Researcher: The target is the ribonuclease P protein component from a Chloroflexota bacterium, possibly one domain of it; ribonuclease P trims precursor transfer RNAs. The binder is a nanobody, and residues are numbered sequentially along each chain.
Target sequence: MRGEQYLTKNKQYEAVYHNGNYQAGKELVFRILPNGLDFSRCGIVVSRNVGKAVVRNKVKRRVREILGKITLHPGFDIVVIARASAAEAKYSEIKKTAEDILLRAGLLAGEYEGSSSKTD
Starting nanobody: EVQLQASGGGLVQPGGSLRLSCAASGITGPIDLRSWYRQAPGKQREVVATISSNGNTNYQDSVEGRFTISRDMAKNTVYLQMNSLKPEDTAVYFCNALVRRGGFDEYWGQGTQVTVSS

The predicted pose of the binder on its target:
Amino acid sequence: MRGEQYLTKNKQYEAVYHNGNYQAGKELVFRILPNGLDFSRCGIVVSRNVGKAVVRNKVKRRVREILGKITLHPGFDIVVIARASAAEAKYSEIKKTAEDILLRAGLLAGEYEGSSSKTD
Amino acid sequence: EVQLQASGGGLVQPGGSLRLSCAASGITGPIDLRSWYRQAPGKQREVVATISSNGNTNYQDSVEGRFTISRDMAKNTVYLQMNSLKPEDTAVYFCNALVRRGGFDEYWGQGTQVTVSS
């Protein structure tokens, strides 16, 4: 795994904070900014409401694991902010929130079944 | 000390309009994101609309075109103009602020009830 998958510089984070579009869910907030590259980069930030540093680091690692299993379209810098509810949520709930946000934002790569259901 | 005061809820007929307000006080850092959420009976709380510090807005699909989030920087207040209201918009509406101060702090206002009924 290479560092090219992660934001590593303060200026990269600041660009996303200033110019990125917001998508919010129950456990996570995403800031998404086109980067003009042929790959995407993620940074993970945990709000202070989550707890002390040990708790925040555990949540950060969990979010990183979830994002590492998701295939993203290239070309975006993404900051993921974990909310306090992420500390008490199940892995599957956080994953669903992340996938729902990324699908809505058009960043989720791979084949997602379009709804064939007749119900709304 | 930080307070978000939501107001403007009420009872309205289908097709009607309401304007929600959320005034913020006691915040001493840049506000990164202001949001409106709602929670209908028996459902999970969901985000309805957001406005970022640079003015970018986002809406839930079911309200896009009907709801407008806006802000008054001088009053430190955000608004949700809700037009063409439907019974499915019935919920308690909450305002939220995400504040960047070294890390992130998140604040919630009290809910305000919106009821859309004949």
């Amino acid at each position: 795994m290479r560092g090219e998958q992660y934001l590593t510089k303060n200026k990269q984070y600041e660009a996303v904070y200033h110019n990125g579009n917001y998508q919010a869910g129950k456990e996570l907030v995403f800031r998404i900014l086109p980067n003009g590259l042929d790959f995407s980069r993620c940074g993970i930030v945990v709000s202070r409401n989550v707890g002390k540093a040990v708790v925040r680091n555990k949540v950060k690692r969990r979010v990183r694991e979830i994002l590492g299993k998701i295939t993203l379209h290239p070309g975006f810098d993404i900051v993921v902010i974990a909310r306090a509810s992420a500390a008490e949520a199940k892995y599957s709930e956080i994953k669903k929130t992340a996938e729902d946000i990324l699908l809505r934002a058009g960043l989720l790569a791979g084949e997602y079944e379009g709804s064939s259901s007749k119900t709304d | 000390e930080v307070q978000l005061q939501a107001s403007g809820g009420g009872l309205v007929q289908p097709g009607g309009s309401l304007r929600l307000s959320c005034a913020a006080s006691g915040i001493t850092g840049p506000i990164d994101l202001r949001s409106w959420y709602r929670q209908a009976p028996g459902k999970q709380r969901e985000v309805v609309a957001t406005i970022s510090s640079n003015g970018n807005t986002n809406y839930q699909d079911s309200v896009e075109g009907r709801f407008t989030i806006s802000r008054d920087m001088a009053k430190n207040t955000v608004y949700l103009q809700m037009n063409s209201l439907k019974p499915e918009d019935t919920a308690v509406y909450f305002c939220n602020a995400l504040v960047r101060r070294g890390g992130f702090d998140e604040y919630w206002g009290q809910g305000t009830q919106v009821t859309v009924s004949s």
How does the starting design sit?

Modeller: Mostly through its third loop, CDR3. Binder Phe104 lies against the target's Tyr17, Val45, Ser47 and Ile81, and its backbone pairs with that of Arg48. Around it, charges match: binder Arg100 with target Glu14, Asp105 with Arg48, and Glu106 with Arg83. In CDR1, Asp32 bridges to target Arg31 and Leu33 touches Tyr22. In CDR2, Asn54 and Asn58 hydrogen-bond to the backbones of His18 and Tyr22. All of this is modelled: the structures, and every binding effect we discuss, are computed predictions, not measurements.

Researcher: The first step is a single replacement in CDR2, serine 53 to aspartate. What does it do?

Modeller: Computed binding goes up, and aspartate 53 joins the running best. Ser53 makes only slight contact with the target's Tyr17, whereas Asp53 hydrogen-bonds to His18. The gain probably comes from giving that histidine a polar, acidic partner, although binder Asp32 loses its hydrogen bond to Tyr22.

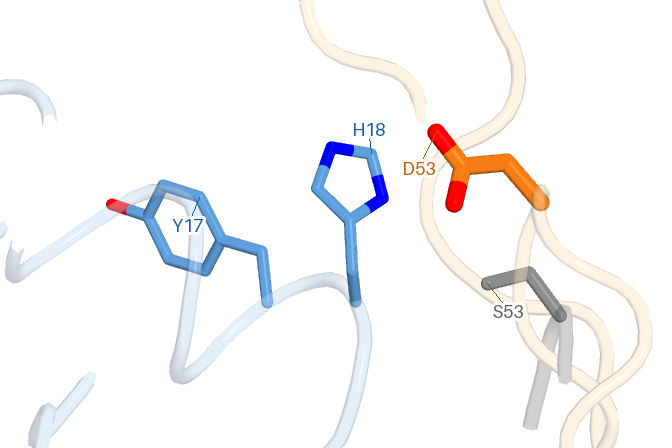
Serine 53 to aspartate, with the old side chain in gray, the new one in orange, and the target's Tyr17 and His18 in blue. Only one of the repeated predictions is pictured each time, with dashes for its possible hydrogen bonds; the text counts only contacts that most of the models share.

Researcher: Next, three replacements together: serine 52 to phenylalanine in CDR2, and arginine 100 to serine and phenylalanine 104 to histidine in CDR3.

Modeller: This triple is expected to be a far weaker binder, so the running best stands. There, Ser52 hydrogen-bonds to the backbone of target His18, Arg100 pairs with Glu14 and rests on Tyr17, and Phe104 covers its nonpolar patch. The model finds no placement it trusts for the triple. Serine cannot replace arginine's charge, which may contribute, but the three effects can't be separated.

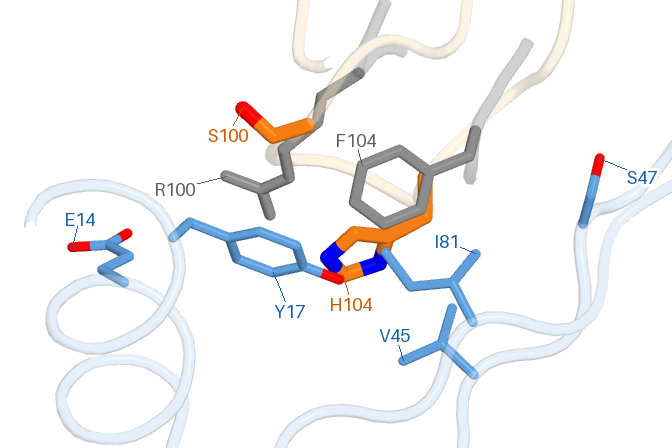
Arginine 100 to serine and phenylalanine 104 to histidine, with the target's Glu14, Tyr17, Val45, Ser47 and Ile81.

Researcher: The next step changes serine 35 to threonine in CDR1, serine 52 to tyrosine, and phenylalanine 104 to tryptophan.

Modeller: Predicted affinity decreases sharply, and nothing is carried forward. Ser35 only grazes target Tyr22 beforehand, while Ser52 and Phe104 hold the contacts already described. The new complex has no reliable pose, so the contacts can't say which replacement does the harm.

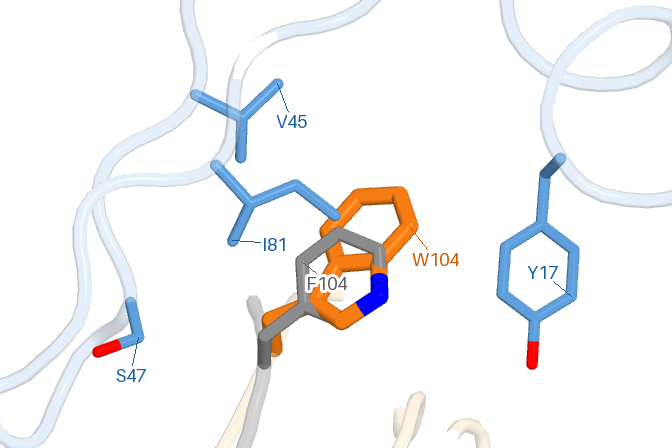
Phenylalanine 104 to tryptophan, with the target's Tyr17, Val45, Ser47 and Ile81.

Researcher: Tryptophan 104 comes up again, now with asparagine 58 to leucine in CDR2 and aspartate 105 to glutamate in CDR3.

Modeller: The predicted effect is strongly negative, and the running best is unchanged. In it, Asn58 hydrogen-bonds to target Asn21 and lies against it, while Asp105 bridges to Arg48. Leucine can't make that hydrogen bond, a plausible part of the loss. Glutamate keeps the charge but is longer; with no dependable pose, its share is unknown.

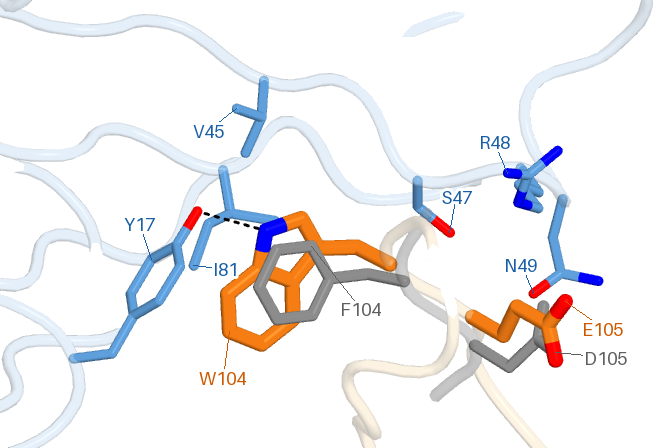
Phenylalanine 104 to tryptophan and aspartate 105 to glutamate, with the target's Tyr17, Val45, Ser47, Arg48, Asn49 and Ile81.

Researcher: Now a single replacement, arginine 100 to tyrosine. What happens to the pairing with Glu14?

Modeller: The replacement is expected to make a weaker binder, and arginine stays. Tyr100 still lies against the target's Tyr17, but the salt bridge with Glu14 is gone. Losing the positive charge is the likely cost. Elsewhere, Asp32 also loses its bridge to target Arg31.

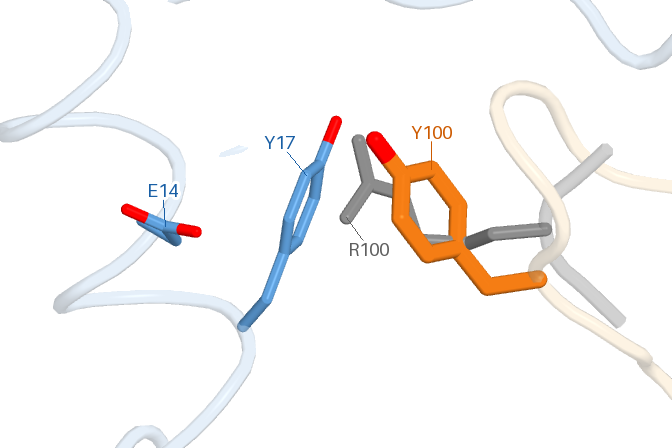
Arginine 100 to tyrosine, with the target's Glu14 and Tyr17.

Researcher: What about threonine 50 to tyrosine in CDR2, leucine 98 to phenylalanine in CDR3 and arginine 100 to methionine, all at once?

Modeller: Computed binding goes down by a wide margin, leaving the running best as it is. Thr50 sits against target Tyr22 there, Leu98 makes slight contact with Ile81, and Arg100 serves Glu14 and Tyr17. Methionine has no charge to offer Glu14, which may matter, but the trio's pose is too uncertain to weigh the two larger aromatics.

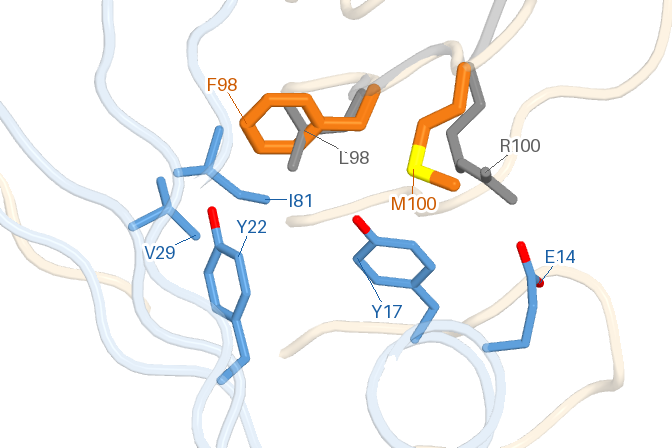
Leucine 98 to phenylalanine and arginine 100 to methionine, laid onto the earlier design's pose, with the target's Glu14, Tyr17, Tyr22, Val29 and Ile81.

Researcher: Another CDR3 trio: asparagine 96 to serine, arginine 100 to lysine and phenylalanine 104 to tyrosine. Two of these look conservative.

Modeller: Even so, this is expected to be a far weaker binder, and none of it is kept. Asn96 is only loosely in touch with target Tyr22 and Arg83. Lysine keeps a positive charge and tyrosine keeps an aromatic ring, so neither charge nor aromaticity offers a simple explanation. Without a trustworthy pose, the cause stays open.

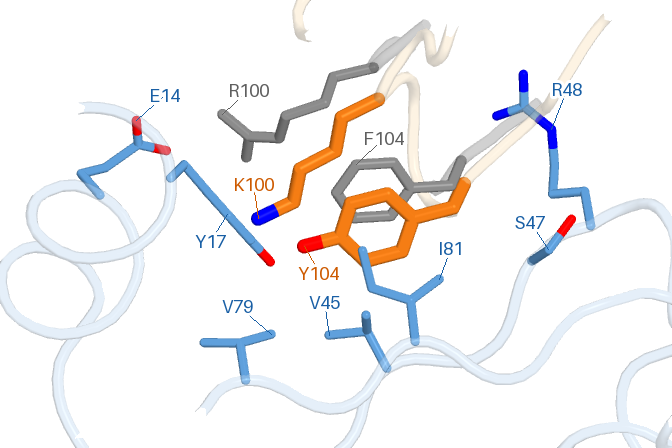
Arginine 100 to lysine and phenylalanine 104 to tyrosine, laid onto the earlier design's pose, with the target's Glu14, Tyr17, Val45, Ser47, Arg48, Val79 and Ile81.

Researcher: Then phenylalanine 104 to leucine, on its own.

Modeller: Predicted affinity decreases, and phenylalanine remains. Its ring covers target Tyr17, Val45, Ser47 and Ile81. Leucine is also nonpolar but smaller and not aromatic, so it probably covers that patch less well. That is inference, since the model doesn't place the variant with confidence.

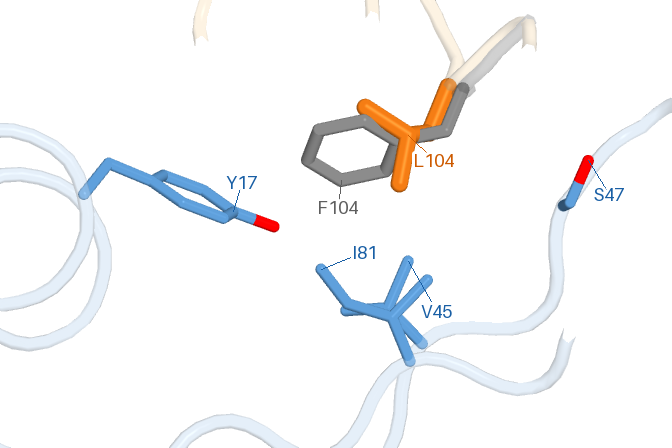
Phenylalanine 104 to leucine, with the target's Tyr17, Val45, Ser47 and Ile81.

Researcher: In CDR1, leucine 33 becomes isoleucine, a side chain of the same size. Does that register?

Modeller: It does: the predicted effect is strongly positive, and isoleucine 33 enters the running best beside aspartate 53. Contacts don't explain the size of the gain. Leu33 touches target Tyr22 and Arg31; Ile33 keeps only Tyr22. Binder Asp105 now also lies against Arg48, while Phe104 gives up a backbone hydrogen bond to Ser47.

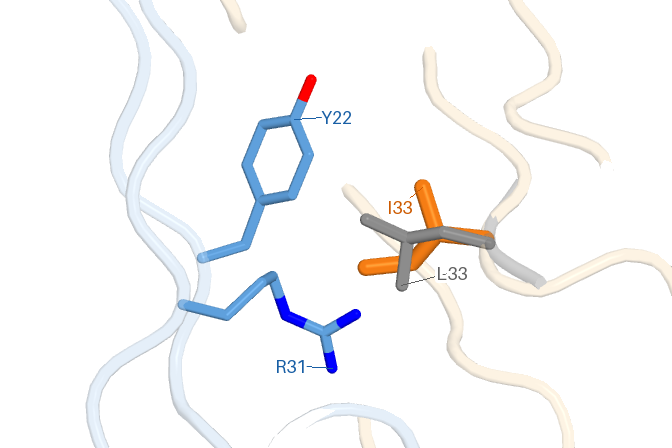
Leucine 33 to isoleucine, with the target's Tyr22 and Arg31.

Researcher: On that background, three replacements: threonine 50 to glutamate, asparagine 58 to serine, and glycine 102 to arginine in CDR3.

Modeller: Computed binding falls steeply, so all three are dropped. Before the change, Thr50 rests on target Tyr22, Asn58 lightly meets Asn21 and Tyr22, and Gly102 sits near Arg48. An arginine at 102 could set two positive charges close together, one possible strain. No confident pose emerges to test that or to divide the blame.

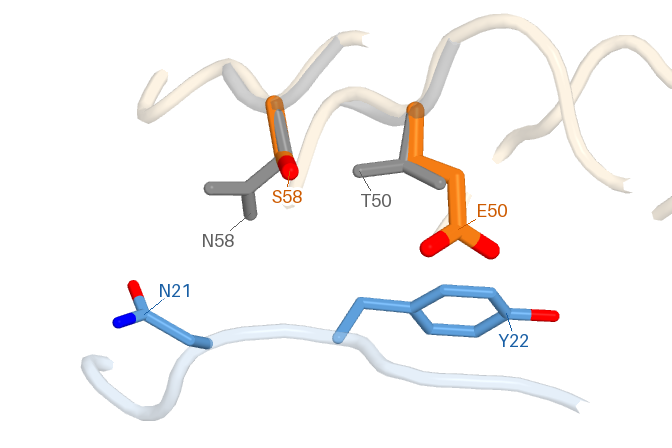
Threonine 50 to glutamate and asparagine 58 to serine, laid onto the earlier design's pose, with the target's Asn21 and Tyr22.

Researcher: Phenylalanine 104 to tryptophan returns, this time alone.

Modeller: It is expected to be a much weaker binder, and phenylalanine stays. Yet Trp104 is well placed: it covers target Tyr17, Val45, Ser47 and Ile81, adds a hydrogen bond to Tyr17 and keeps the backbone pairing with Arg48. Losses lie elsewhere. Asp32 drops its bridge to Arg31, and Tyr37 and Val47, both framework residues, lose contacts with Tyr22. Whether those account for so large a drop is unclear.

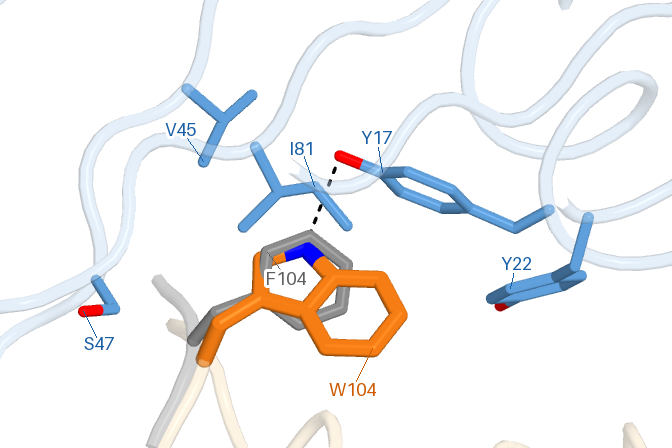
Phenylalanine 104 to tryptophan, with the target's Tyr17, Tyr22, Val45, Ser47 and Ile81.

Researcher: The next step stays in CDR3: arginine 100 to isoleucine, arginine 101 to aspartate and glutamate 106 to aspartate.

Modeller: Predicted affinity drops heavily, and the running best holds. In it, Arg100 pairs with target Glu14, Arg101 hydrogen-bonds to Arg48 through its backbone, and Glu106 bridges to Arg83 while its backbone meets Asn49. Isoleucine's lack of charge could cost the Glu14 pairing, but with no reliable pose the three replacements can't be told apart.

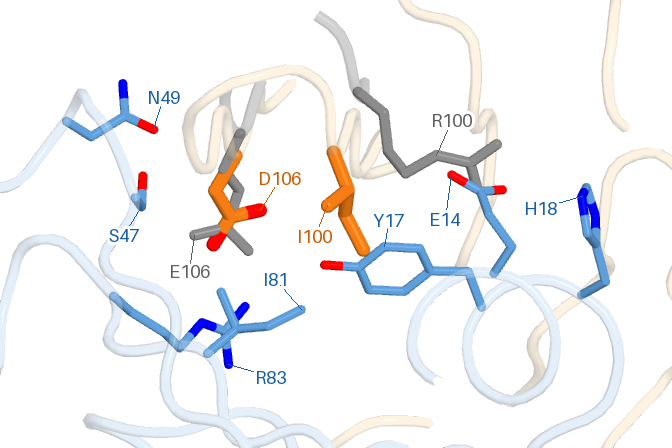
Arginine 100 to isoleucine and glutamate 106 to aspartate, laid onto the earlier design's pose, with the target's Glu14, Tyr17, His18, Ser47, Asn49, Ile81 and Arg83.

Researcher: Now isoleucine 33 goes back to leucine, together with phenylalanine 104 to tryptophan and glutamate 106 to aspartate.

Modeller: The trio is expected to be a stronger binder. The running best now carries leucine 33, aspartate 53, tryptophan 104 and aspartate 106. Leu33 still touches target Tyr22. Trp104 covers the same patch as before and hydrogen-bonds to Tyr17, while Asp106 keeps both the bridge to Arg83 and the backbone bond to Asn49. The whole pose shifts: Tyr37 reaches the backbone of Gly25, Gln44 reaches Glu93, and Ser52 meets Tyr22.

Researcher: But tryptophan 104 alone does badly. Which partner rescues it?

Modeller: The predictions don't isolate that. Asp32's bridge to Arg31 and Tyr37's bond to Tyr22 are missing here too, so those losses alone can't explain the earlier drop.

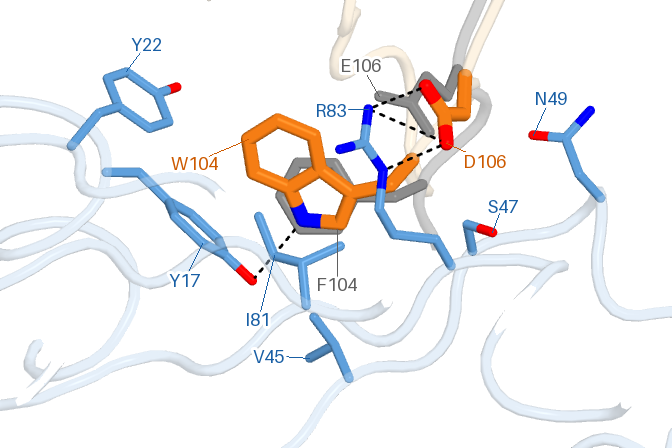
Phenylalanine 104 to tryptophan and glutamate 106 to aspartate, with the target's Tyr17, Tyr22, Val45, Ser47, Asn49, Ile81 and Arg83.

Researcher: Beside that tryptophan, glycine 103 becomes isoleucine.

Modeller: Computed binding goes down, and glycine is retained. Gly103 barely meets target Arg48; Ile103 lies against it. That contact comes with losses: Trp104's hydrogen bond to Tyr17, Arg101's backbone bond to Arg48 and Gln44's bond to Glu93. The bulkier side chain probably disturbs its neighbours.

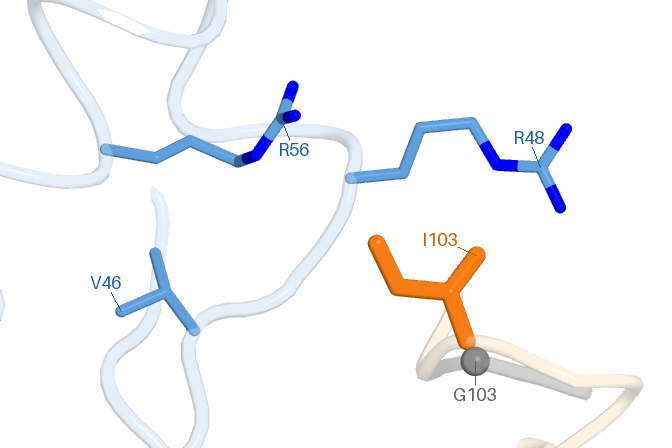
Glycine 103 to isoleucine, with the target's Val46, Arg48 and Arg56.

Researcher: And arginine 100 to isoleucine, now alone?

Modeller: The predicted effect is strongly negative, so arginine stays. Ile100 still rests on target Tyr17, but the salt bridge with Glu14 disappears, as does Trp104's hydrogen bond to Tyr17. As with tyrosine at this position, the missing charge is the likely reason.

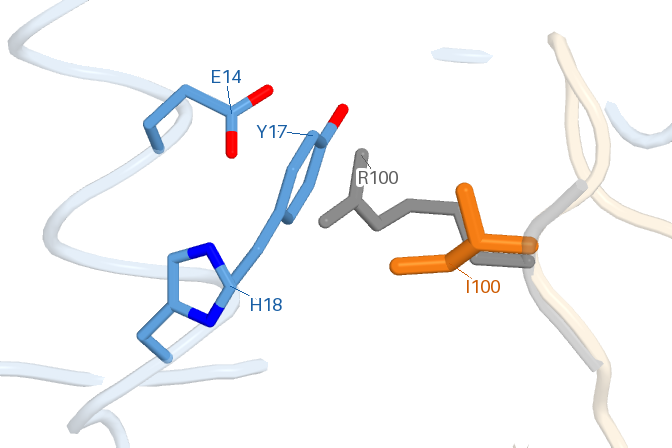
Arginine 100 to isoleucine, with the target's Glu14, Tyr17 and His18.

Researcher: What if tryptophan 104 becomes aspartate?

Modeller: This is expected to be a far weaker binder, and tryptophan is kept. Asp104 touches only target Ser47, also through a backbone hydrogen bond. Contact with Tyr17, Val45 and Ile81 is lost, along with the backbone pairing with Arg48. A small, charged side chain is probably a poor cover for a largely nonpolar patch.

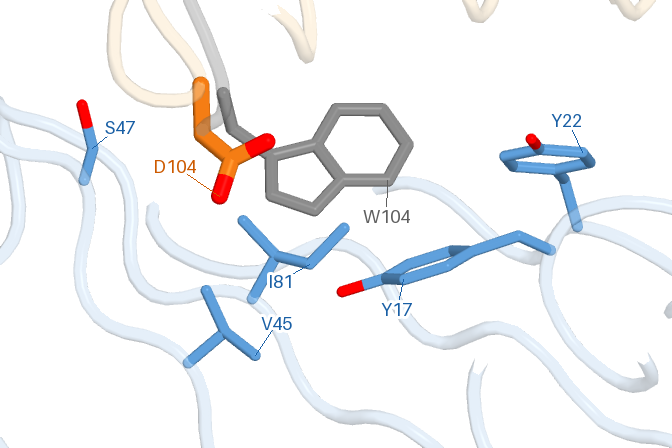
Tryptophan 104 to aspartate, with the target's Tyr17, Tyr22, Val45, Ser47 and Ile81.

Researcher: So which design finishes as the best?

Modeller: The one with leucine 33, aspartate 53, tryptophan 104 and aspartate 106. It differs from the start at the last three positions, and its computed binding is far stronger.
Final nanobody: EVQLQASGGGLVQPGGSLRLSCAASGITGPIDLRSWYRQAPGKQREVVATISDNGNTNYQDSVEGRFTISRDMAKNTVYLQMNSLKPEDTAVYFCNALVRRGGWDDYWGQGTQVTVSS

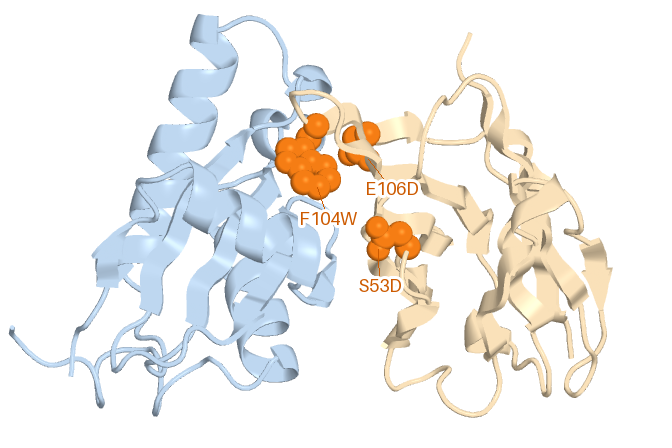
The whole final complex, with the target in pale blue, the nanobody in pale orange, and the side chains that differ from the start as orange spheres.

Researcher: What, then, does this target want from a binder?

Modeller: The predictions favor a CDR3-centred interface. Position 104 needs a large aromatic to cover Tyr17, Val45, Ser47 and Ile81. Phenylalanine serves well; tryptophan does so only in the company of leucine 33 and aspartate 106. Leucine and aspartate both weaken predicted binding there.

Position 100 favors arginine, which faces Glu14 and Tyr17. Tyrosine and isoleucine each keep the Tyr17 contact and still lose, so avoid giving up the charge. Lysine is tried only in company, so its own effect is unknown.

Acids suit the positions facing the target's basic residues: aspartate 105 for Arg48, and aspartate or glutamate 106 for Arg83. Glycine 103 is best left small.

In CDR2, aspartate 53 suits His18. Threonine 50, serine 52 and asparagine 58 are safest unchanged, though they are altered only within losing groups. At 33, a medium nonpolar side chain fits against Tyr22, but the choice between leucine and isoleucine seems to depend on the rest of the interface.

The broader lesson is that a replacement's predicted value depends on its background, and that a good-looking local contact doesn't guarantee stronger computed binding.